# Nanobody mutations against a Clostridium CXXX repeat peptide modification system protein

Target, CXXX repeat peptide modification system protein (possibly one domain): MNGKVVVEIDKKDRDKMSELYQKITSMKSLLGIWHNDDLIEINEKNWFQKRLSKDLKKSDKEYNNLWSYIVSKYNLDKKNIERYYLDFEECMIYLTD

Starting nanobody, numbered sequentially along the chain: QVQLAESGGGLVQAGGSLRLSCAASGRTDSILLMGWFRQAPGKERDFVAGILFAGDIPYYADSVKGRFTITRDNYKNTLYLQMDSLKPEDTAVYYCKGYLDPRLSGGQPYVWGQGTLVTVSS

A model of the two together, with the target as the first chain:
């Protein structure tokens, strides 16, 4: 991991970030799999795929809001928001090059 | 690889209940979502219910919402479908399906079970 240690965050905050991150990455992987699924009859009637896309959009918003909250709570530089990396095991935020 | 084994199908009267089980084995850490599909005679295989493993978020087809409940037991790697208020139109072969992260499953994107027959009589 390339980066400078910035701050250690509360385990509670880490847990919320980790839970939402796993949810988002799972939904993104599923949408990719469904696109190539042998269920070729699936079309705009595919309620499940449409519902998953809606939930992903909602979760992306929550994740962005949570990062904004973290930046504010731990007095981080908002200009660097895309360069921050959270190590879930160490509960540490790093600033990447 | 992941393997799925369904059980719990059978004959039941309209208004009755059944519980289906789907046991997962193998690289179960690769499972992103498991769900149930059903196929009535002469029809396409339709989505019934699914559960996203991250967060245990259930999804239901409109035709079964309120009557069917999907759950899972993380410890046993088993998916359950509780089917209540069964109707004759619920008669079908029910298939368990797992959607897998190909990076963890060795490239396998999904897997089907062999199916279990549910017959609902008037």
């Amino acid at each position: 991991m390339n980066g400078k240690v910035v701050v250690e965050i509360d385990k509670k905050d880490r847990d919320k970030m980790s839970e939402l991150y796993q949810k988002i990455t799972s939904m993104k992987s599923l949408l990719g799999i469904w696109h190539n699924d042998d269920l070729i009859e699936i079309n705009e009637k595919n309620w499940f795929q449409k519902r998953l896309s809606k939930d992903l959009k909602k979760s992306d918003k929550e994740y962005n809001n949570l990062w904004s909250y973290i930046v504010s709570k731990y007095n981080l530089d908002k200009k660097n928001i895309e360069r921050y990396y959270l190590d879930f095991e160490e509960c540490m935020i790093y600033l990447t090059d | 690889q992941v393997q799925l084994a369904e059980s719990g199908g059978g004959l039941v009267q309209a208004g009755g209940s059944l519980r289906l089980s789907c046991a997962a084995s193998g690289r179960t850490d690769s499972i992103l979502l498991m769900g149930w599909f059903r196929q009535a005679p002469g029809k396409e295989r339709d989505f019934v219910a699914g559960i996203l493993f991250a967060g245990d978020i259930p999804y239901y087809a409109d035709s079964v919402k309120g009557r069917f409940t999907i759950t899972r037991d993380n410890y046993k790697n088993t998916l359950y479908l509780q089917m209540d208020s069964l109707k004759p139109e619920d008669t079908a072969v029910y298939y368990c399906k797992g959607y897998l992260d190909p990076r963890l499953s060795g490239g396998q994107p999904y897997v089907w079970g062999q199916g279990t027959l549910v017959t609902v009589s008037s």

All structures and binding outcomes here are computed predictions, not measurements.

## CDR1 and CDR2

Trial 1 puts tryptophan in place of binder Leu32 and aspartate in place of Ala54, and predicted binding falls sharply. Leu32 rests against target Ser26 and Leu30, while Ala54 grazes target Gln22, Lys23 and Ser26. The variant has no reliable pose, leaving added bulk and added charge both suspect. The starting design remains the reference, the best so far.

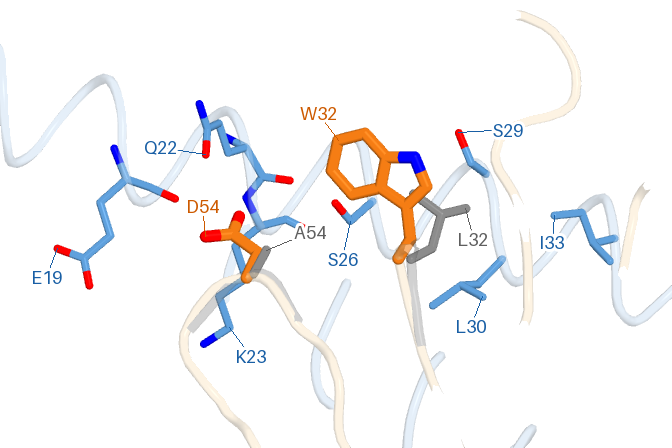
Tryptophan at 32 and aspartate at 54, overlaid on the earlier pose near target Lys23, Ser26 and Leu30, with old side chains gray, new ones orange and target residues blue. In every panel, a dashed line is a polar contact in that particular model; some don't hold up in repeat predictions, and the text doesn't count them.

In trial 2, with phenylalanine in place of binder Leu33 and histidine in place of Tyr59, engagement is likely impaired. Leu33 contacts target Leu30; Tyr59 lies against target Phe48, Arg51 and Asp55, hydrogen-bonding to the last. Histidine may be too short to do likewise, but the pose is uncertain. Neither mutation is kept.

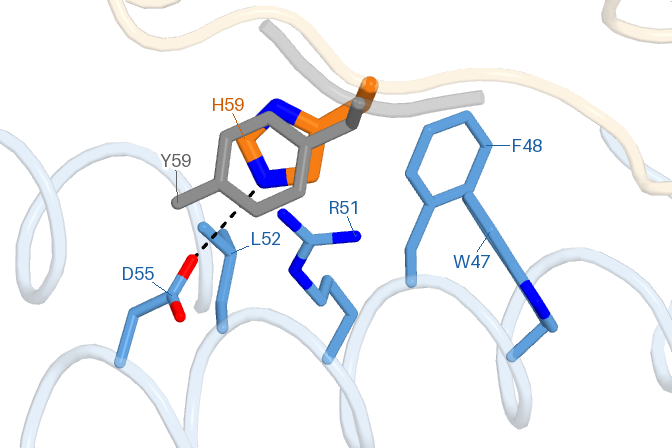
Histidine in place of Tyr59, with target Phe48, Arg51 and Asp55.

## CDR3 and its neighbors

Taken alone, threonine in place of binder Pro102 appears binding-neutral in the predictions for trial 3. Proline only brushes target Ile33 and threonine makes no lasting contact, so little seems at stake. Proline stays.

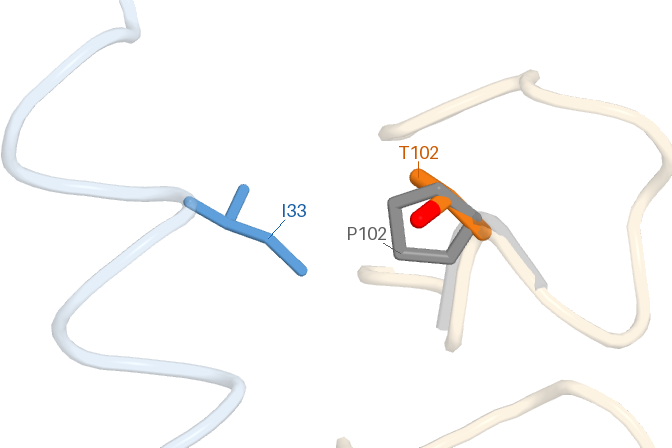
Threonine in place of Pro102, with target Ile33.

Predicted binding after trial 4, tyrosine in place of binder Lys97, is greatly reduced. Lysine forms a salt bridge with target Asp37, which a neutral ring cannot replace. That loss plausibly explains why no dependable pose emerges. Lysine stays.

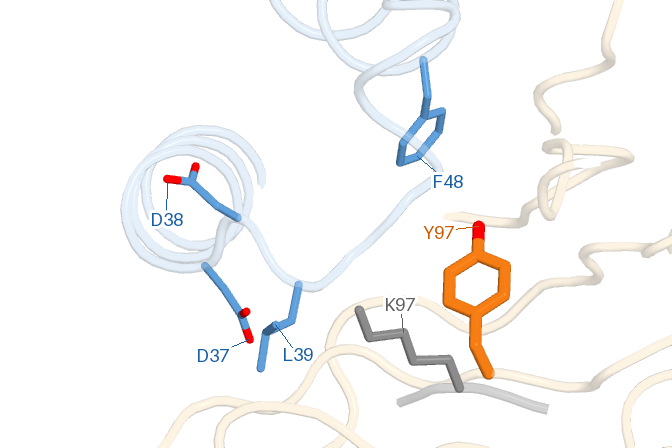
Tyrosine in place of Lys97, with target Asp37, Leu39 and Phe48.

Trial 5 puts glycine in place of binder Leu52 and serine in place of Tyr99, and predicted binding drops steeply. Leu52 contacts target Met27; Tyr99 covers target Leu30, Ile33 and Trp34 and hydrogen-bonds to Asp37. Both mutations remove nonpolar surface, but the unresolved pose cannot apportion the loss. Both are discarded.

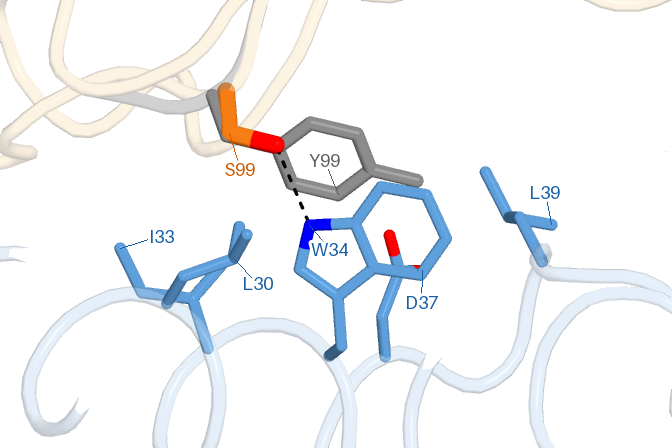
Serine in place of Tyr99, with target Leu30, Ile33, Trp34 and Asp37.

## Around target Leu30 and Lys23

With asparagine in place of binder Leu33 in trial 6, engagement is likely to be severely impaired. No reliable pose is found, perhaps because a polar amide is a poor partner for target Leu30, which leucine contacts. The reference is unchanged.

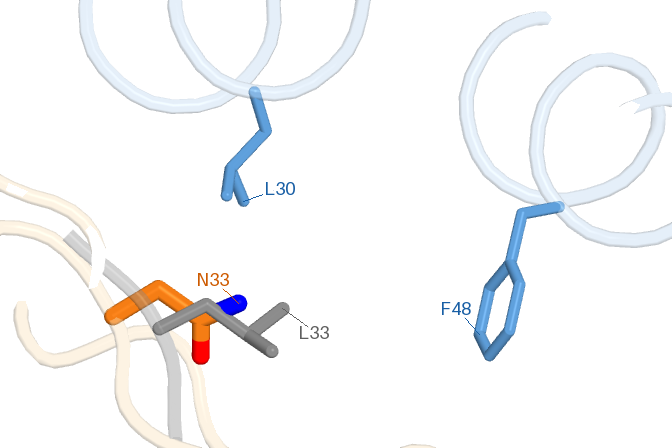
Asparagine in place of Leu33, with target Leu30 and Phe48.

Together, phenylalanine in place of binder Leu33 and serine in place of Pro109 appear to favor predicted binding in trial 7. The ring keeps target Leu30 and also reaches Trp34 and Phe48, whereas serine, like proline, only skims target Ile33. Fuller hydrophobic packing is a plausible cause, though neither mutation is isolated, and trial 2 shows that Phe33 guarantees no gain. This variant becomes the reference.

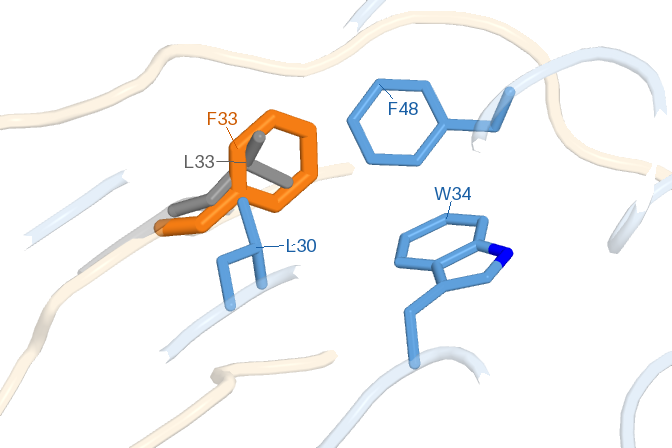
Phenylalanine in place of Leu33, with target Leu30, Trp34 and Phe48.

Predicted binding after trial 8, isoleucine in place of binder Ala54 and proline in place of Ile57, is reduced. Ile54 presses on target Gln22 and Lys23 more fully than alanine does. However, Pro57 gives up the contact with target Lys23, and binder Tyr110 leaves target Asp37. These losses may outweigh the new packing. Neither mutation is kept.

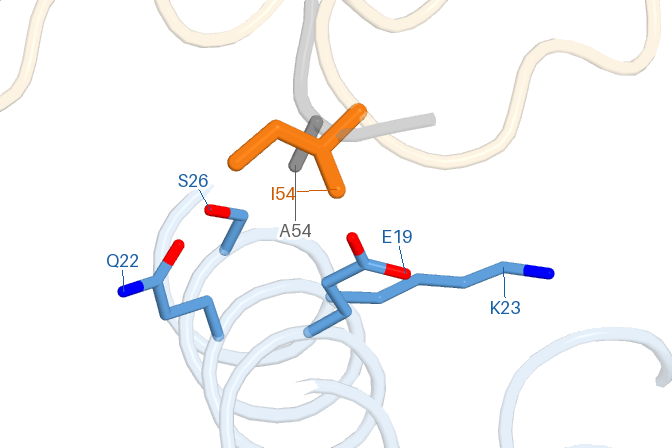
Isoleucine in place of Ala54, with target Gln22, Lys23 and Ser26.

Trial 9 puts leucine in place of binder Phe33 and serine in place of Ala54, and predicted binding goes far down, with no trustworthy pose. Losing the ring's reach to target Trp34 and Phe48 may contribute, but so may a hydroxyl near target Lys23. The reference stands.

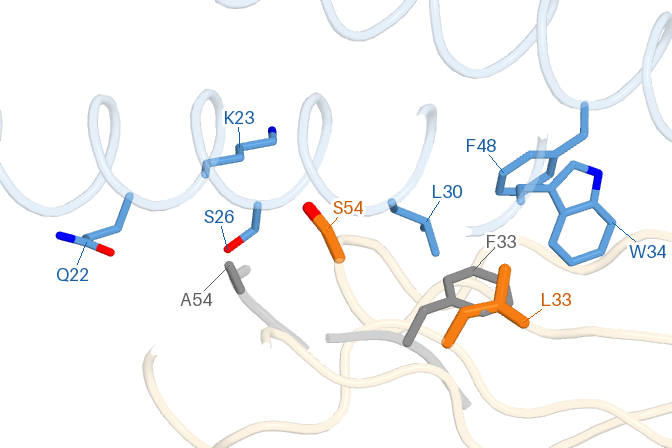
Leucine at 33 and serine at 54, with target Lys23, Leu30, Trp34 and Phe48.

## Along target Ser26 to Trp34

With asparagine in place of binder Tyr99 in trial 10, engagement is likely enhanced. Asparagine retains target Leu30 and Trp34 but gives up Ile33 and the hydrogen bond to Asp37. Binder Lys97 now packs against target Asp37 and Ile40, and binder Phe47 shifts from target Trp34 to Phe48. The smaller side chain may let its neighbors settle better. Asn99 enters the reference.

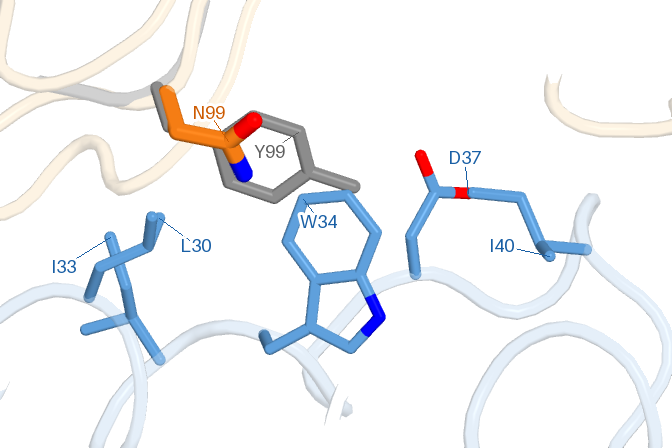
Asparagine in place of Tyr99, with target Leu30, Ile33, Trp34 and Asp37.

Together, isoleucine in place of binder Leu32 and valine in place of Ala54 appear to disfavor predicted binding in trial 11. Ile32 keeps target Ser29 but loses Ser26, while Val54 turns alanine's glancing contacts with target Gln22, Lys23 and Ser26 into packing. Binder Glu44 also nears target Glu41, a possible repulsion. The pair is dropped.

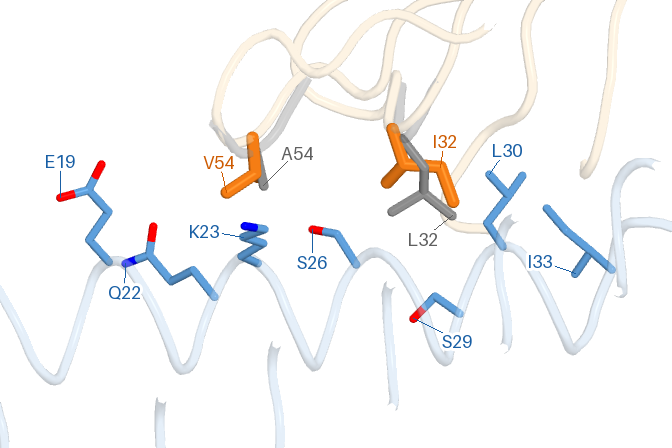
Isoleucine at 32 and valine at 54, with target Gln22, Lys23, Ser26 and Ser29.

Predicted binding after trial 12, isoleucine in place of binder Leu32 alone, is essentially unchanged. The side chain trades target Ser26 for Leu30 and retains Ser29. The preceding loss therefore seems to come from Val54, at least alongside Ile32. Leucine stays.

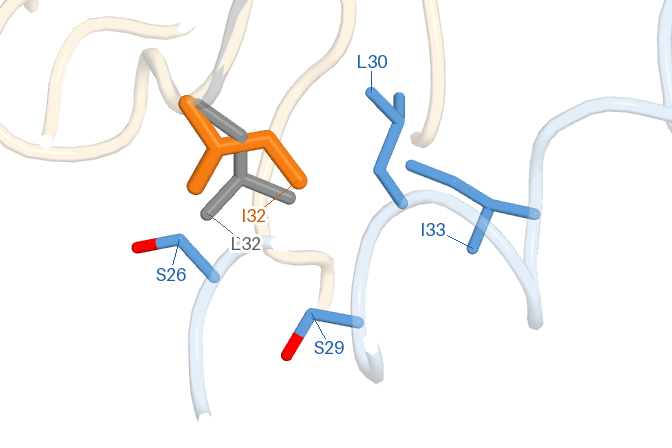
Isoleucine in place of Leu32, with target Ser26, Ser29 and Leu30.

## Around target Ile33 to Asp37

Trial 13 puts glycine in place of binder Asn99 and arginine in place of Tyr110, and predicted binding falls sharply. Glycine loses target Trp34 and scarcely reaches Leu30. Arginine gives up tyrosine's contact with target Asn36 and forms a salt bridge with Asp37, against which binder Lys97 no longer packs. The new charge pair apparently cannot offset the lost packing. Both mutations are discarded.

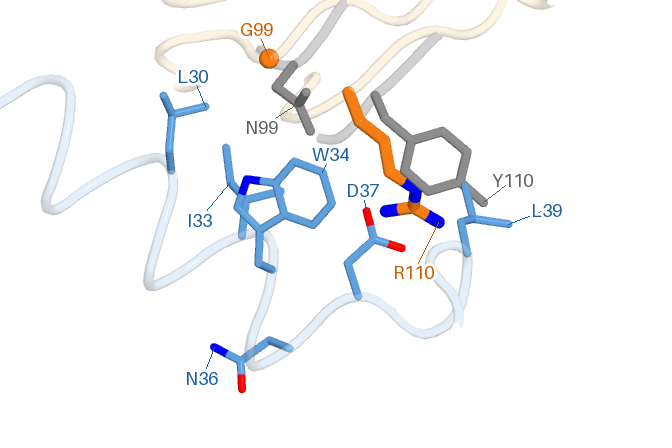
Arginine at 110 and glycine at 99, with target Leu30, Trp34, Asn36 and Asp37.

With glutamine in place of binder Tyr110 in trial 14, engagement is likely impaired. Glutamine still contacts target Asp37 and hydrogen-bonds to the backbone of Asn36, but binder Pro102 and Ser109 both leave target Ile33. The ring may help hold CDR3 against the target. Tyrosine stays.

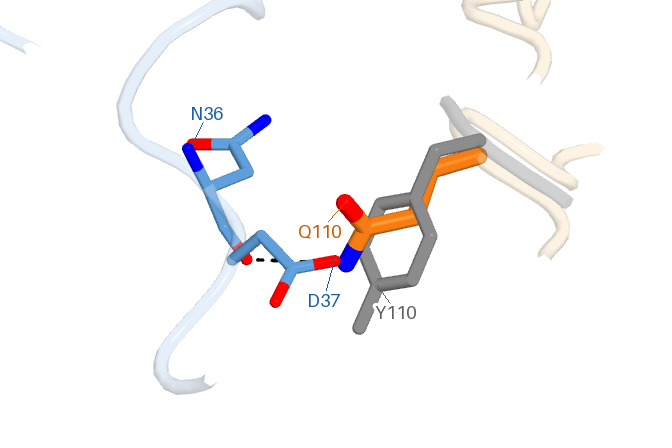
Glutamine in place of Tyr110, with target Asn36 and Asp37.

Together, serine in place of binder Ala54 and tryptophan in place of Ser109 appear to disfavor predicted binding in trial 15. Ser54 gains a hydrogen bond to the backbone of target Lys23. Trp109 contacts target Ile33, as Ser109 does in the reference, but lacks its hydrogen bond to target Asn36. Binder Pro102 and Tyr110 also lose contacts, suggesting that the bulky ring disturbs CDR3. Neither mutation is kept.

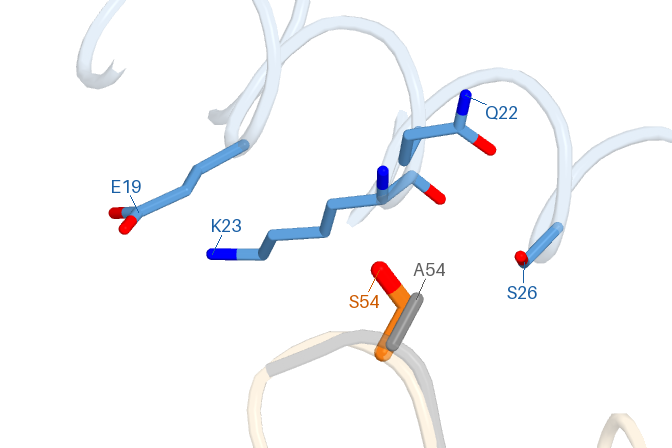
Serine in place of Ala54, with target Gln22, Lys23 and Ser26.

Predicted binding after trial 16, valine in place of binder Ala54 and aspartate in place of Asn99, is improved. Val54 rests on target Gln22 and Lys23. Asp99 keeps target Leu30, adds Ile33 and hydrogen-bonds to Trp34, whose indole NH suits a carboxylate. Binder Phe47 moves from target Phe48 to Trp34, which binder Phe33 leaves. Trial 11 makes aspartate the likelier contributor, though it is not tested alone. Both mutations enter the reference.

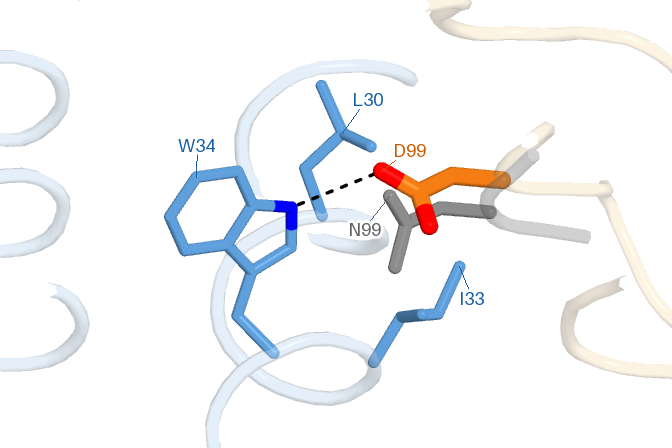
Aspartate in place of Asn99, with target Leu30, Ile33 and Trp34.

Trial 17 puts phenylalanine in place of binder Tyr110, and predicted binding stays about level. Both rings lie against target Ile33 and Asp37, so the hydroxyl seems dispensable. Tyrosine stays.

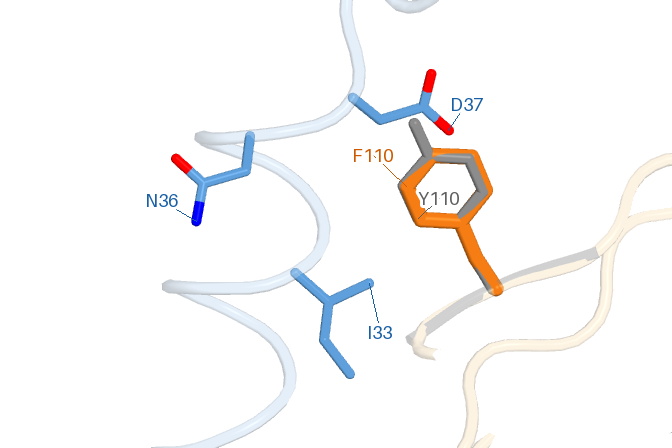
Phenylalanine in place of Tyr110, with target Ile33, Asn36 and Asp37.

With glutamine in place of binder Lys97 and methionine in place of Tyr110 in trial 18, engagement is likely to be severely impaired. The pair removes both the salt bridge to target Asp37 and the ring against target Ile33, and no reliable pose remains. Either loss could matter, and neither mutation is kept.

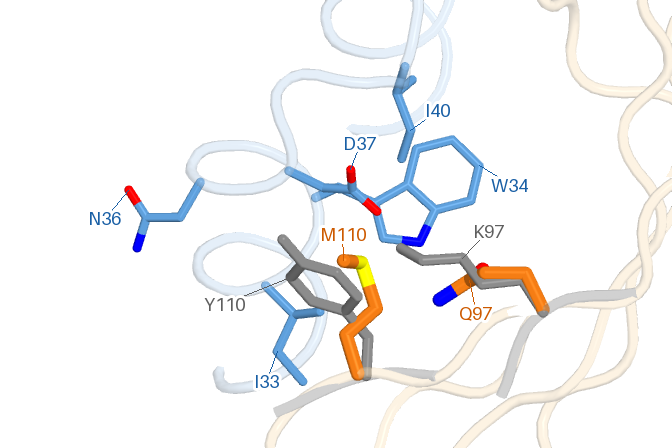
Methionine at 110 and glutamine at 97, overlaid on the earlier pose near target Ile33 and Asp37.

## The whole interface

The best design, from trial 16, carries Phe33, Val54, Asp99 and Ser109. It has a confidently modelled interface and far better predicted binding than the start.

Final sequence: QVQLAESGGGLVQAGGSLRLSCAASGRTDSILFMGWFRQAPGKERDFVAGILFVGDIPYYADSVKGRFTITRDNYKNTLYLQMDSLKPEDTAVYYCKGDLDPRLSGGQSYVWGQGTLVTVSS

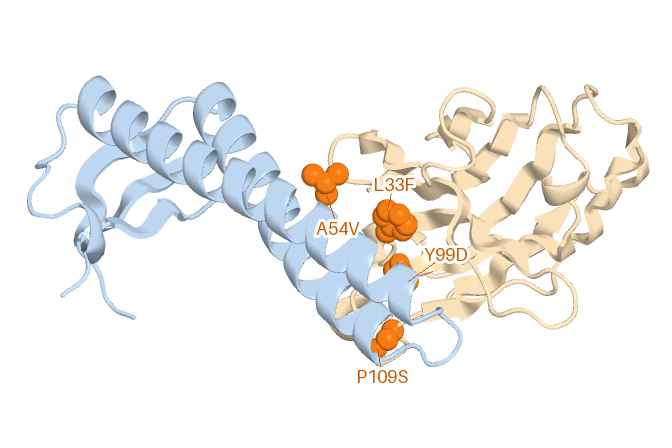
The final complex, with the target pale blue, the binder pale orange and side chains that differ from the start as orange spheres.

The predictions favor a positive charge at binder position 97, paired with target Asp37, and a hydrophobic side chain at 33, probably best aromatic, against target Leu30 and Phe48. Position 99 suits a compact polar residue, asparagine or aspartate, beside target Trp34, and position 110 suits either tyrosine or phenylalanine.

Binder Tyr59 hydrogen-bonds to target Asp55 and Ile57 contacts target Lys23; both seem worth retaining, though neither is mutated alone. Framework Phe37, Phe47 and Trp112, all untested, cover target Trp34, Leu39, Ile40 and Trp47. Position 32 accepts leucine or isoleucine, while the evidence for valine at 54 is mixed.

The predictions argue against a neutral residue at 97, a polar amide at 33 and loss of the ring at 110. Less certainly, since they appear only in pairs, they disfavor glycine at 52, glycine or serine at 99, and tryptophan at 32 or 109.